# Mutating a nanobody against an Atu4866 domain

A lone tyrosine lies among the largely nonpolar strand residues of this site, with an arginine and a lysine on a nearby loop. The target is an Atu4866 domain-containing protein from Actinoplanes, and the binder is a nanobody. All structures here are computed, so every effect on binding is a prediction rather than a measurement.

Target sequence: MRFHRHVDTTDLDAAGVPVGPWLSADGTVRLDIKTDGTYVGKVLGRKRPARGTYHLEDGVLTLDDDSGLHTPVTVRGDALEMAGHRLGRVAL

Starting nanobody: EVQLVESGGGLVEAGGSLRLSCVASGLTFNLYIMAWFRQVPGQEREFVSHITSDGRKIYYADSVKGRFTISRDNAKNAMYLQMNELKPDDTAVYYCAAMPEIFGISTDPDDYDFWGQGTQVTVSS

This is the structural model for those sequences.
Amino acid sequence: MRFHRHVDTTDLDAAGVPVGPWLSADGTVRLDIKTDGTYVGKVLGRKRPARGTYHLEDGVLTLDDDSGLHTPVTVRGDALEMAGHRLGRVAL
Amino acid sequence: EVQLVESGGGLVEAGGSLRLSCVASGLTFNLYIMAWFRQVPGQEREFVSHITSDGRKIYYADSVKGRFTISRDNAKNAMYLQMNELKPDDTAVYYCAAMPEIFGISTDPDDYDFWGQGTQVTVSS
């Protein structure tokens, strides 16, 4: 049973980090959030994947790219919103 | 229908100054990294400078550092390049470019989605 375990909001459990692969509806933005505190991001048309770490602060997930750019990520139900894109979870 | 329109190019003597402008339409300007590139015929486009959406991270190519200043005004959907101490080697077509500010930032022209038509800068000796 999928709890309302988000009930323990200060717990900062793994349910607060949206681990796994995500994809925009048009397929142009991919985000893989890993359990080790890192991510890989891909934008269609760019030559190289983006890489970095992430942190969660005050309920806001931020991607800290190796280039020094920071991308805030908002969790909206079963979707993520970031940089003007809406991403859905990819089945593993 | 994104448009980036450059202006402010022209002919100037070495040591002189020019200010380029780029006005954007058809995009949400504050979601984009903006950049200047330049190109001499027969050569690849060369990165000049880029600026993050909030203006806090700015990078210059070594060849222009200390002489050129990039800025942006998000209320006007505009980006600028102040070019001082111009040299004949600065002669080129200057292009405004935009990439979504997502994940990372790049100096590779292939990573920029939108481009202006360019404005000619000619520096005479």

Numbering is sequential along each chain, not an antibody scheme. Each round mutates the working design, the best nanobody so far, and is compared with it. Nanobody positions from 99 to 111 lie in CDR3.

## L31I + D111R

Q: The nanobody's Leu31, in CDR1, grazes target Gly84, and Asp111 hydrogen-bonds to the backbone of target Lys47. What do isoleucine and arginine do?

A: They bring a large predicted loss, with no reliable pose. Arginine may be repelled by the target's basic loop, though either mutation could be responsible.

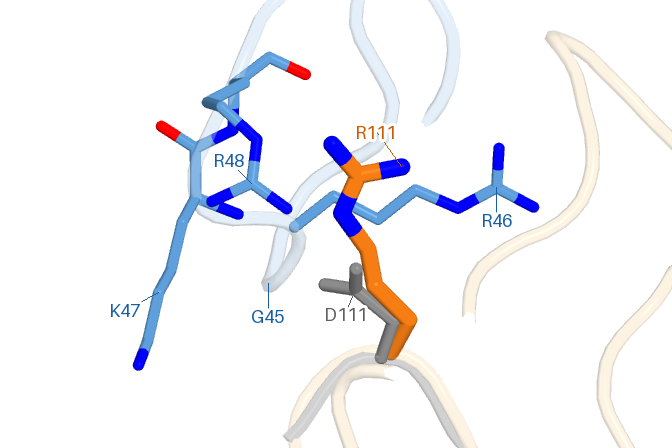
D111R, with the variant laid onto the earlier pose, near target Arg46, Lys47 and Arg48 (old side chain gray, new orange, target blue). The close-ups each come from a single predicted structure, whose polar contacts are dashed; the description keeps to bonds found in a majority of the models.

## M99K

Q: Met99 only brushes target Arg46. How does lysine fare there?

A: The nanobody is far less likely to bind, by the model, and finds no convincing placement. A positive charge beside Arg46 may be unfavorable, or methionine may support CDR3's shape.

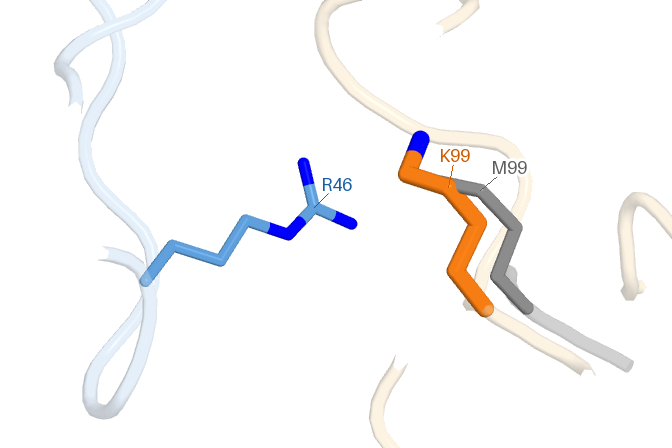
M99K beside target Arg46.

## F103W + D111K

Q: Phe103 fills a target pocket formed by Val29, Leu31, Tyr39, Gly41, Lys42, Val43, Ala50, Leu63 and Met82, while Asp111 bonds to the target's Lys47 backbone. What follows from tryptophan and lysine?

A: The variant is predicted to bind much worse, and its pose is uncertain. Crowding in the pocket and charge repulsion are both plausible.

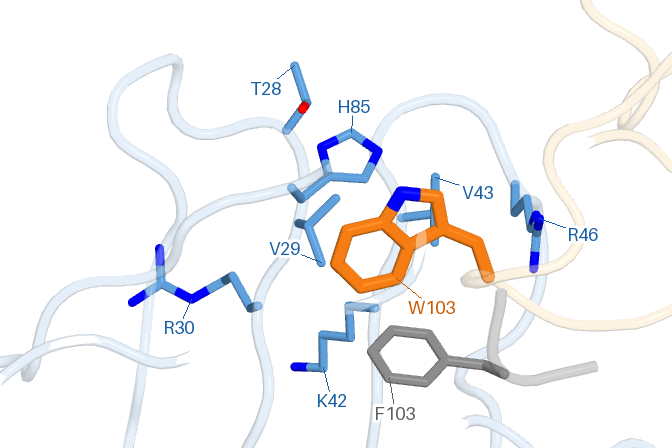
F103W, with the variant laid onto the earlier pose, near target Val29, Lys42 and Val43.

## I105V + D110Q

Q: Ile105 makes a backbone hydrogen bond to target Ser67, and Asp110 forms a salt bridge with target Lys47. Do valine and glutamine change anything?

A: Predicted binding is about the same, so neither is kept. Val105 retains the backbone bond, while Gln110 hardly reaches Lys47, suggesting that the salt bridge contributes little.

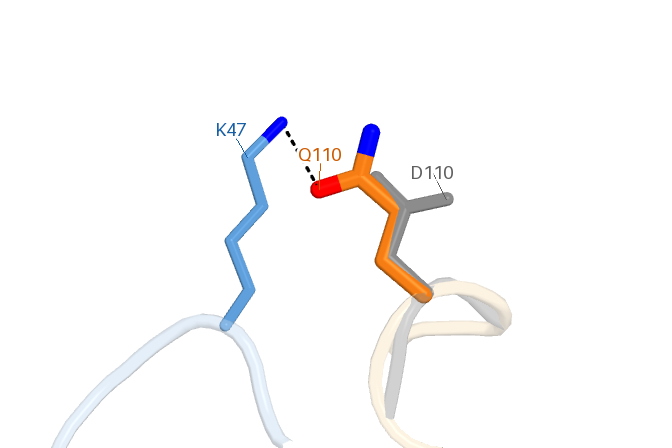
D110Q near target Lys47, with the old binder laid onto the new pose.

## K57T

Q: In CDR2, Lys57 hydrogen-bonds to the backbone of target Gly68. What happens with the shorter threonine?

A: The modelled interaction is essentially unchanged, and lysine stays. Thr57 has no lasting target contact, so that bond appears dispensable.

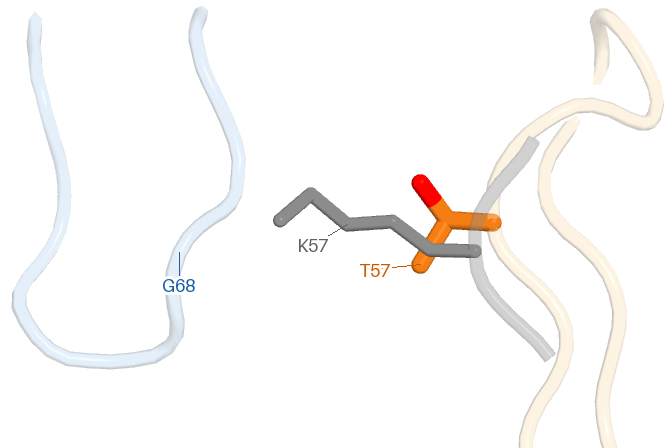
K57T near target Gly68.

## F103S + G104E

Q: Phe103 occupies the pocket, and Gly104 lightly touches target Arg46, Ala50, Asp65, Ser67 and Leu69. How do serine and glutamate compare?

A: The predicted loss is large, and no dependable pose emerges. Serine probably leaves the pocket empty, and glutamate may crowd its rim or repel Asp65.

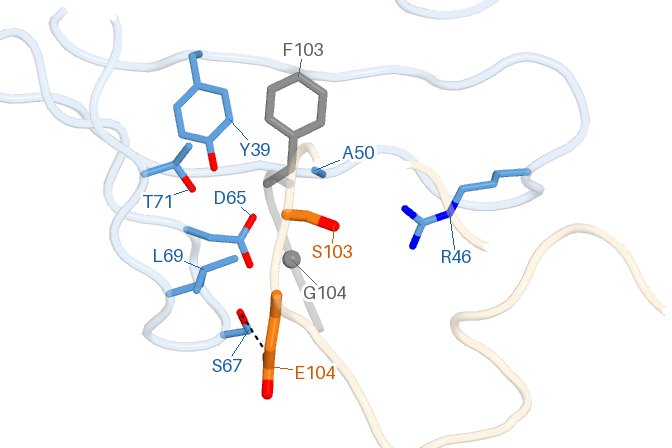
F103S + G104E near target Tyr39, Ala50 and Asp65.

## M99P + F103L

Q: Met99 skims target Arg46, and Phe103 sits in the pocket. What is the effect of proline and leucine?

A: The nanobody is predicted to bind far more weakly, with no trustworthy pose. Proline could distort CDR3 and leucine offers less surface, but this round cannot separate them.

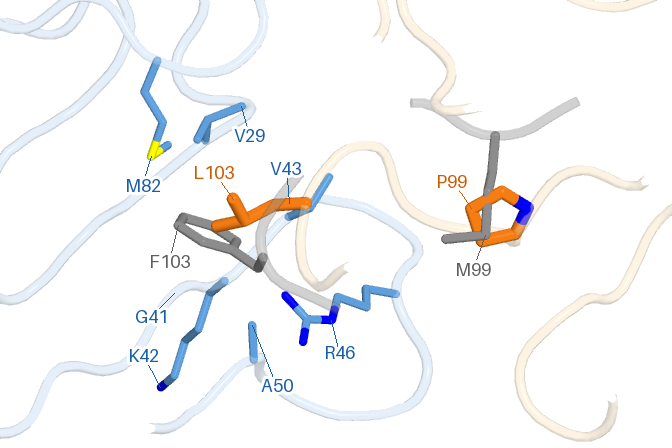
M99P + F103L near target Val43, Arg46 and Met82.

## E101Q

Q: Glu101 rests against target Leu69. Does swapping its acid for an amide matter?

A: It gives a predicted gain, and E101Q enters the working design. Gln101 still lies against Leu69, now joined by the nanobody's Ile105. A neutral side chain probably costs less to place against leucine than a charged one.

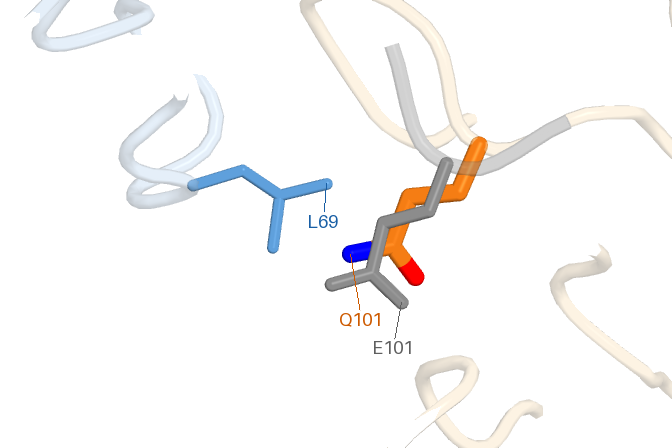
E101Q beside target Leu69.

## P100E + G104S

Q: Pro100 makes a backbone hydrogen bond to target Arg46, and Gly104 grazes target Asp65 and its neighbors. What do glutamate and serine bring?

A: The modelled interaction gets stronger, and both are carried forward. Glu100 keeps the backbone bond and also hydrogen-bonds to and presses against target His85, while Ser104 touches only lightly. Ile102 shifts from target Val43 toward Met82 and Ala83, and Asp111 loses its hydrogen bond. The His85 contact may explain the gain, though neither mutation is tested alone.

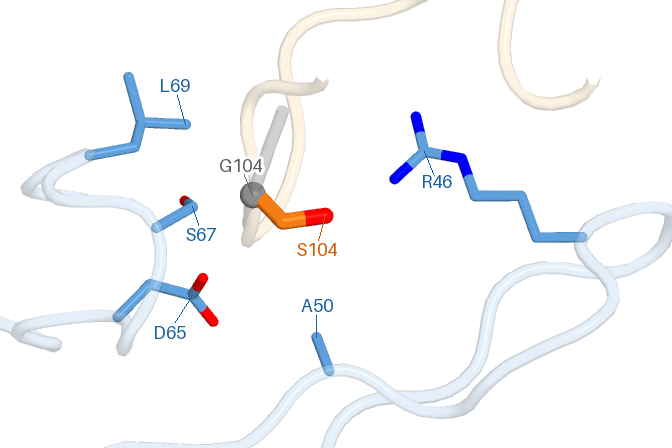
G104S near target Arg46, Asp65 and Ser67.

## Q101E + F103W

Q: Gln101 lies on target Leu69, and Phe103 lines the pocket. What if they become glutamate and tryptophan?

A: The variant is much less likely to bind, by the model. Glu101 still meets Leu69, and Trp103 also reaches target Lys42 and Thr71, but Ile102 trades target Val29, Met82 and Ala83 for Val43. The bigger ring may displace its neighbor, and Q101E undoes an earlier predicted gain.

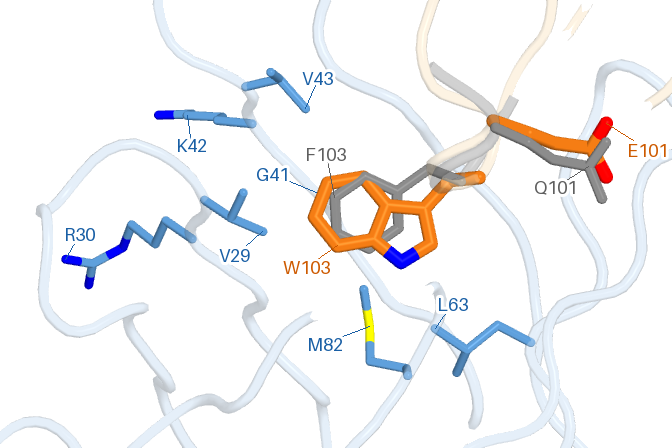
Q101E + F103W near target Val29, Lys42 and Met82.

## F103L + D110S

Q: With Phe103 in the pocket and Asp110 paired with target Lys47, how do leucine and serine fare?

A: Predicted binding holds about level, and the working design stands. Leu103 packs only against target Gly41, Ala50 and Met82, Ser110 loses the salt bridge, and Ile102 regains target Val43. The contacts do not explain this tolerance well, but it points suspicion at M99P in the earlier leucine variant.

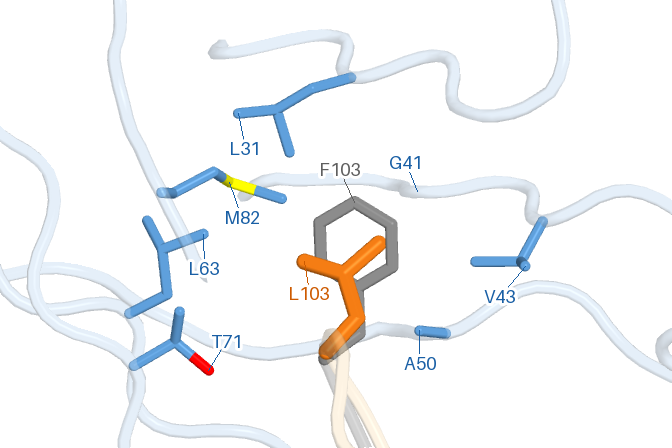
F103L near target Gly41, Ala50 and Met82.

## F103S + S104I

Q: Phe103 holds the pocket, and Ser104 brushes the rim around target Asp65. What comes of serine and isoleucine?

A: A large predicted loss follows, without a credible pose. Ser103 again probably leaves a cavity, and branched Ile104 may not fit the rim.

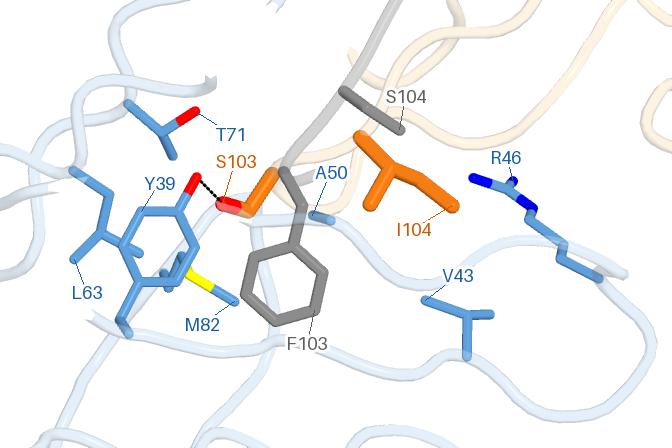
F103S + S104I near target Tyr39, Arg46 and Ala50.

## D110L

Q: Asp110 forms its salt bridge with target Lys47. What does nonpolar leucine do?

A: Predicted binding barely moves, so aspartate remains. Leu110 makes no stable target contact. This single mutation supports the inference that the bridge is optional.

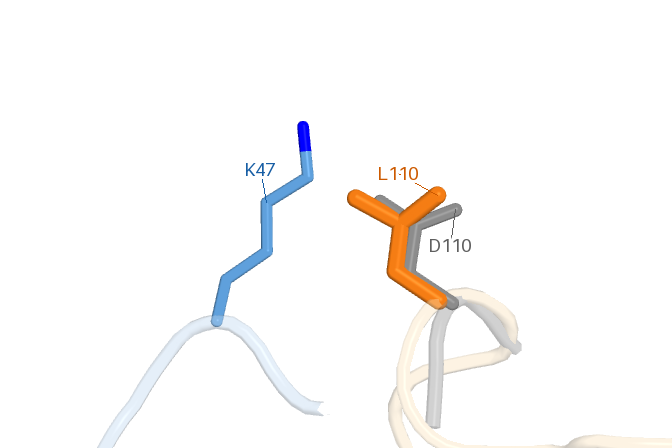
D110L near target Lys47.

## I102V + I105L

Q: Ile102 packs against target Val29, Met82 and Ala83, and Ile105 against target Leu69; their backbones bond to target Arg46 and Ser67, respectively. How do valine and leucine compare?

A: The nanobody is predicted to bind more tightly, and both join the working design. The backbone bonds persist, Val102 rests on target Val29 and Val43, and Leu105 covers Ser67 as well as Leu69. Ser104 gains a hydrogen bond to target Asp65. Together, the mutations may seat the loop more snugly.

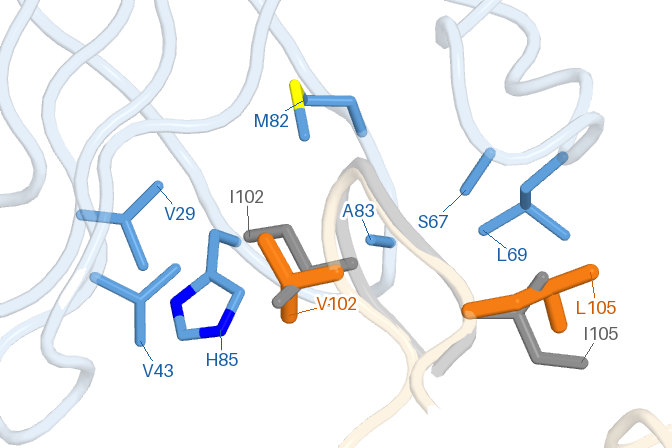
I102V + I105L near target Val29, Val43, Ser67 and Leu69.

## F103M + L105Y

Q: Phe103 spans the pocket, and Leu105 covers target Ser67 and Leu69. What happens with methionine and tyrosine?

A: The modelled interaction gets much weaker. Met103 misses target Val29, Leu31, Tyr39 and Val43, and Ser104 loses its bond to target Asp65. Tyr105 still meets Ser67 and Leu69. Poorer filling may contribute, but Leu103 is tolerated with even less contact, so tyrosine's bulk is also suspect.

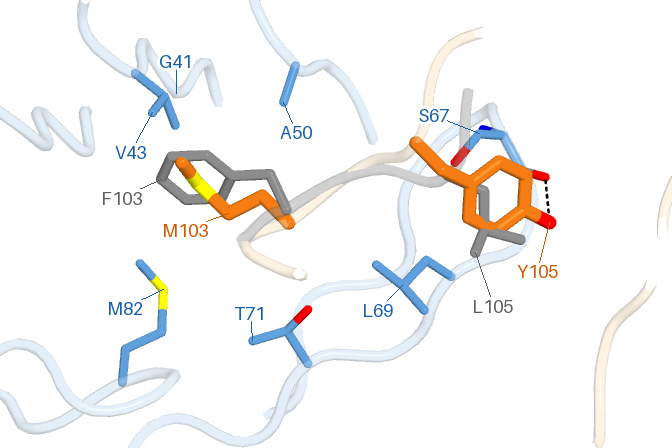
F103M + L105Y near target Ala50, Ser67, Leu69 and Met82.

## E100D + L105S

Q: Glu100 hydrogen-bonds to target Arg46 and His85, and Leu105 lies across target Ser67 and Leu69. What follows from the smaller aspartate and serine?

A: The pair is predicted to bind worse. Asp100 keeps both bonds, but Ser105 no longer packs against Ser67, and Val102 moves from target Val29 toward Ala83 and His85. Reduced nonpolar cover or a shifted loop could be the cause.

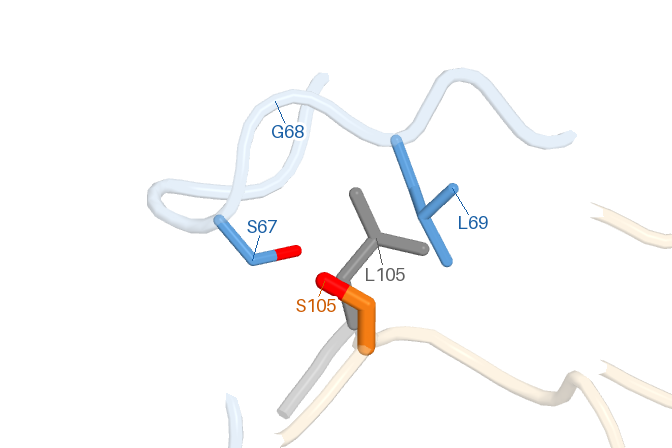
L105S near target Ser67, Gly68 and Leu69.

## F103L + L105E

Q: Phe103 fills the pocket, and Leu105 rests on target Ser67 and Leu69. What do leucine and glutamate do together?

A: They yield a predicted loss. Leu103 again reaches only part of the pocket, and Ser104's bond to target Asp65 disappears. Glu105 keeps the old contacts but sets a charge against Leu69, which may be costly; neither mutation is isolated.

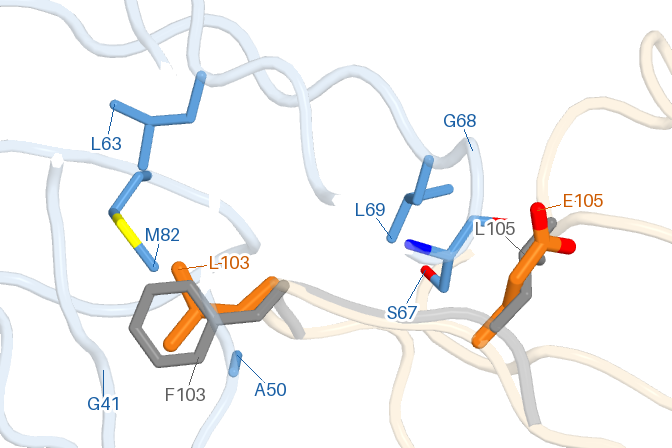
F103L + L105E near target Ala50, Ser67, Leu69 and Met82.

## D111K

Q: Asp111 now only grazes target Arg46. Does lysine make a difference?

A: The nanobody is predicted to bind more weakly. Lys111 finds no steady partner, Asp110 loses its bridge to target Lys47, and Leu105 stops packing against target Ser67. Repulsion from the basic loop would fit every positive substitution tried here.

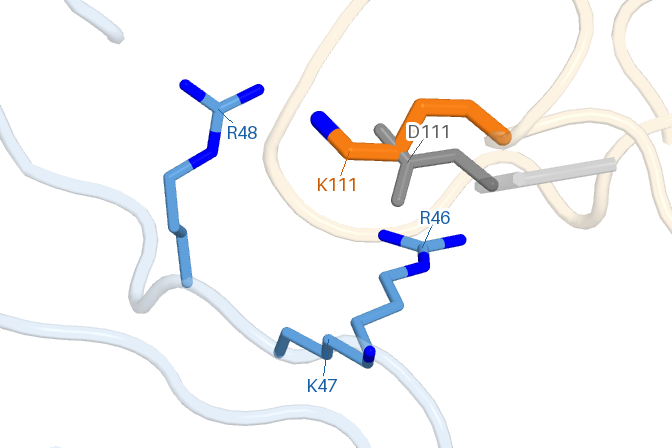
D111K near target Arg46, Lys47 and Arg48.

## F103A + S104N

Q: Phe103 sits in the pocket, and Ser104 hydrogen-bonds to target Asp65. How do alanine and asparagine fare?

A: The variant is far less likely to bind, by the model, and has no reliable pose. Alanine probably cannot fill the pocket, and asparagine may crowd the rim.

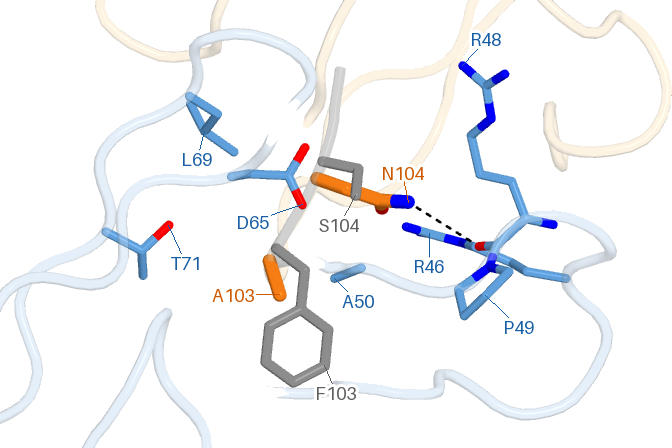
F103A + S104N near target Arg46, Ala50 and Asp65.

## The resulting design

The best design carries P100E + E101Q + I102V + G104S + I105L. It is predicted to bind far better than the start, with a confidently modelled interface.

Final nanobody: EVQLVESGGGLVEAGGSLRLSCVASGLTFNLYIMAWFRQVPGQEREFVSHITSDGRKIYYADSVKGRFTISRDNAKNAMYLQMNELKPDDTAVYYCAAMEQVFSLSTDPDDYDFWGQGTQVTVSS

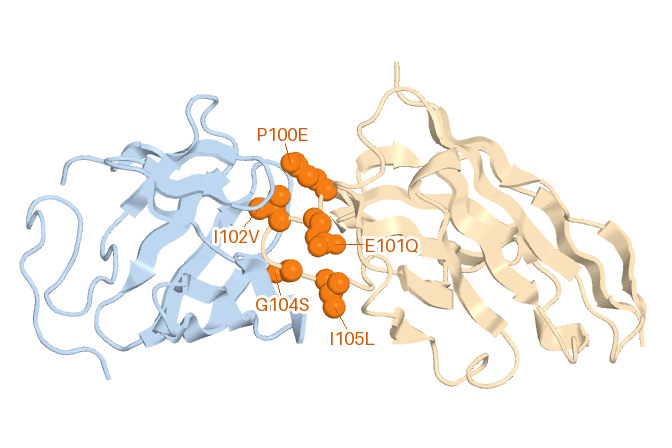
The final complex, with the target pale blue, the nanobody pale orange and side chains differing from the start as orange spheres.

## What this target wants

The predictions favor an interface carried by nanobody positions 100 to 105. Phenylalanine at 103 fills the nonpolar pocket around target Tyr39, Leu63 and Met82. Leucine is tolerated there in one pairing, while every variant with tryptophan, methionine, serine or alanine shows a large predicted loss, always alongside another mutation.

Around that anchor, the model favors glutamate at 100 for target His85, neutral glutamine at 101 against target Leu69, and compact valine at 102 against target Val29 and Val43. It prefers small serine at 104 for target Asp65 and leucine at 105 over target Ser67 and Leu69. Backbone bonds to target Arg46 and Ser67 hold both sides of the loop.

The side-chain bonds from nanobody Lys57 and Asp110 appear optional. The predictions argue for keeping Met99, avoiding positive charge at 99 and 111 near the target's basic loop, and treating residues larger than serine at 104 with caution.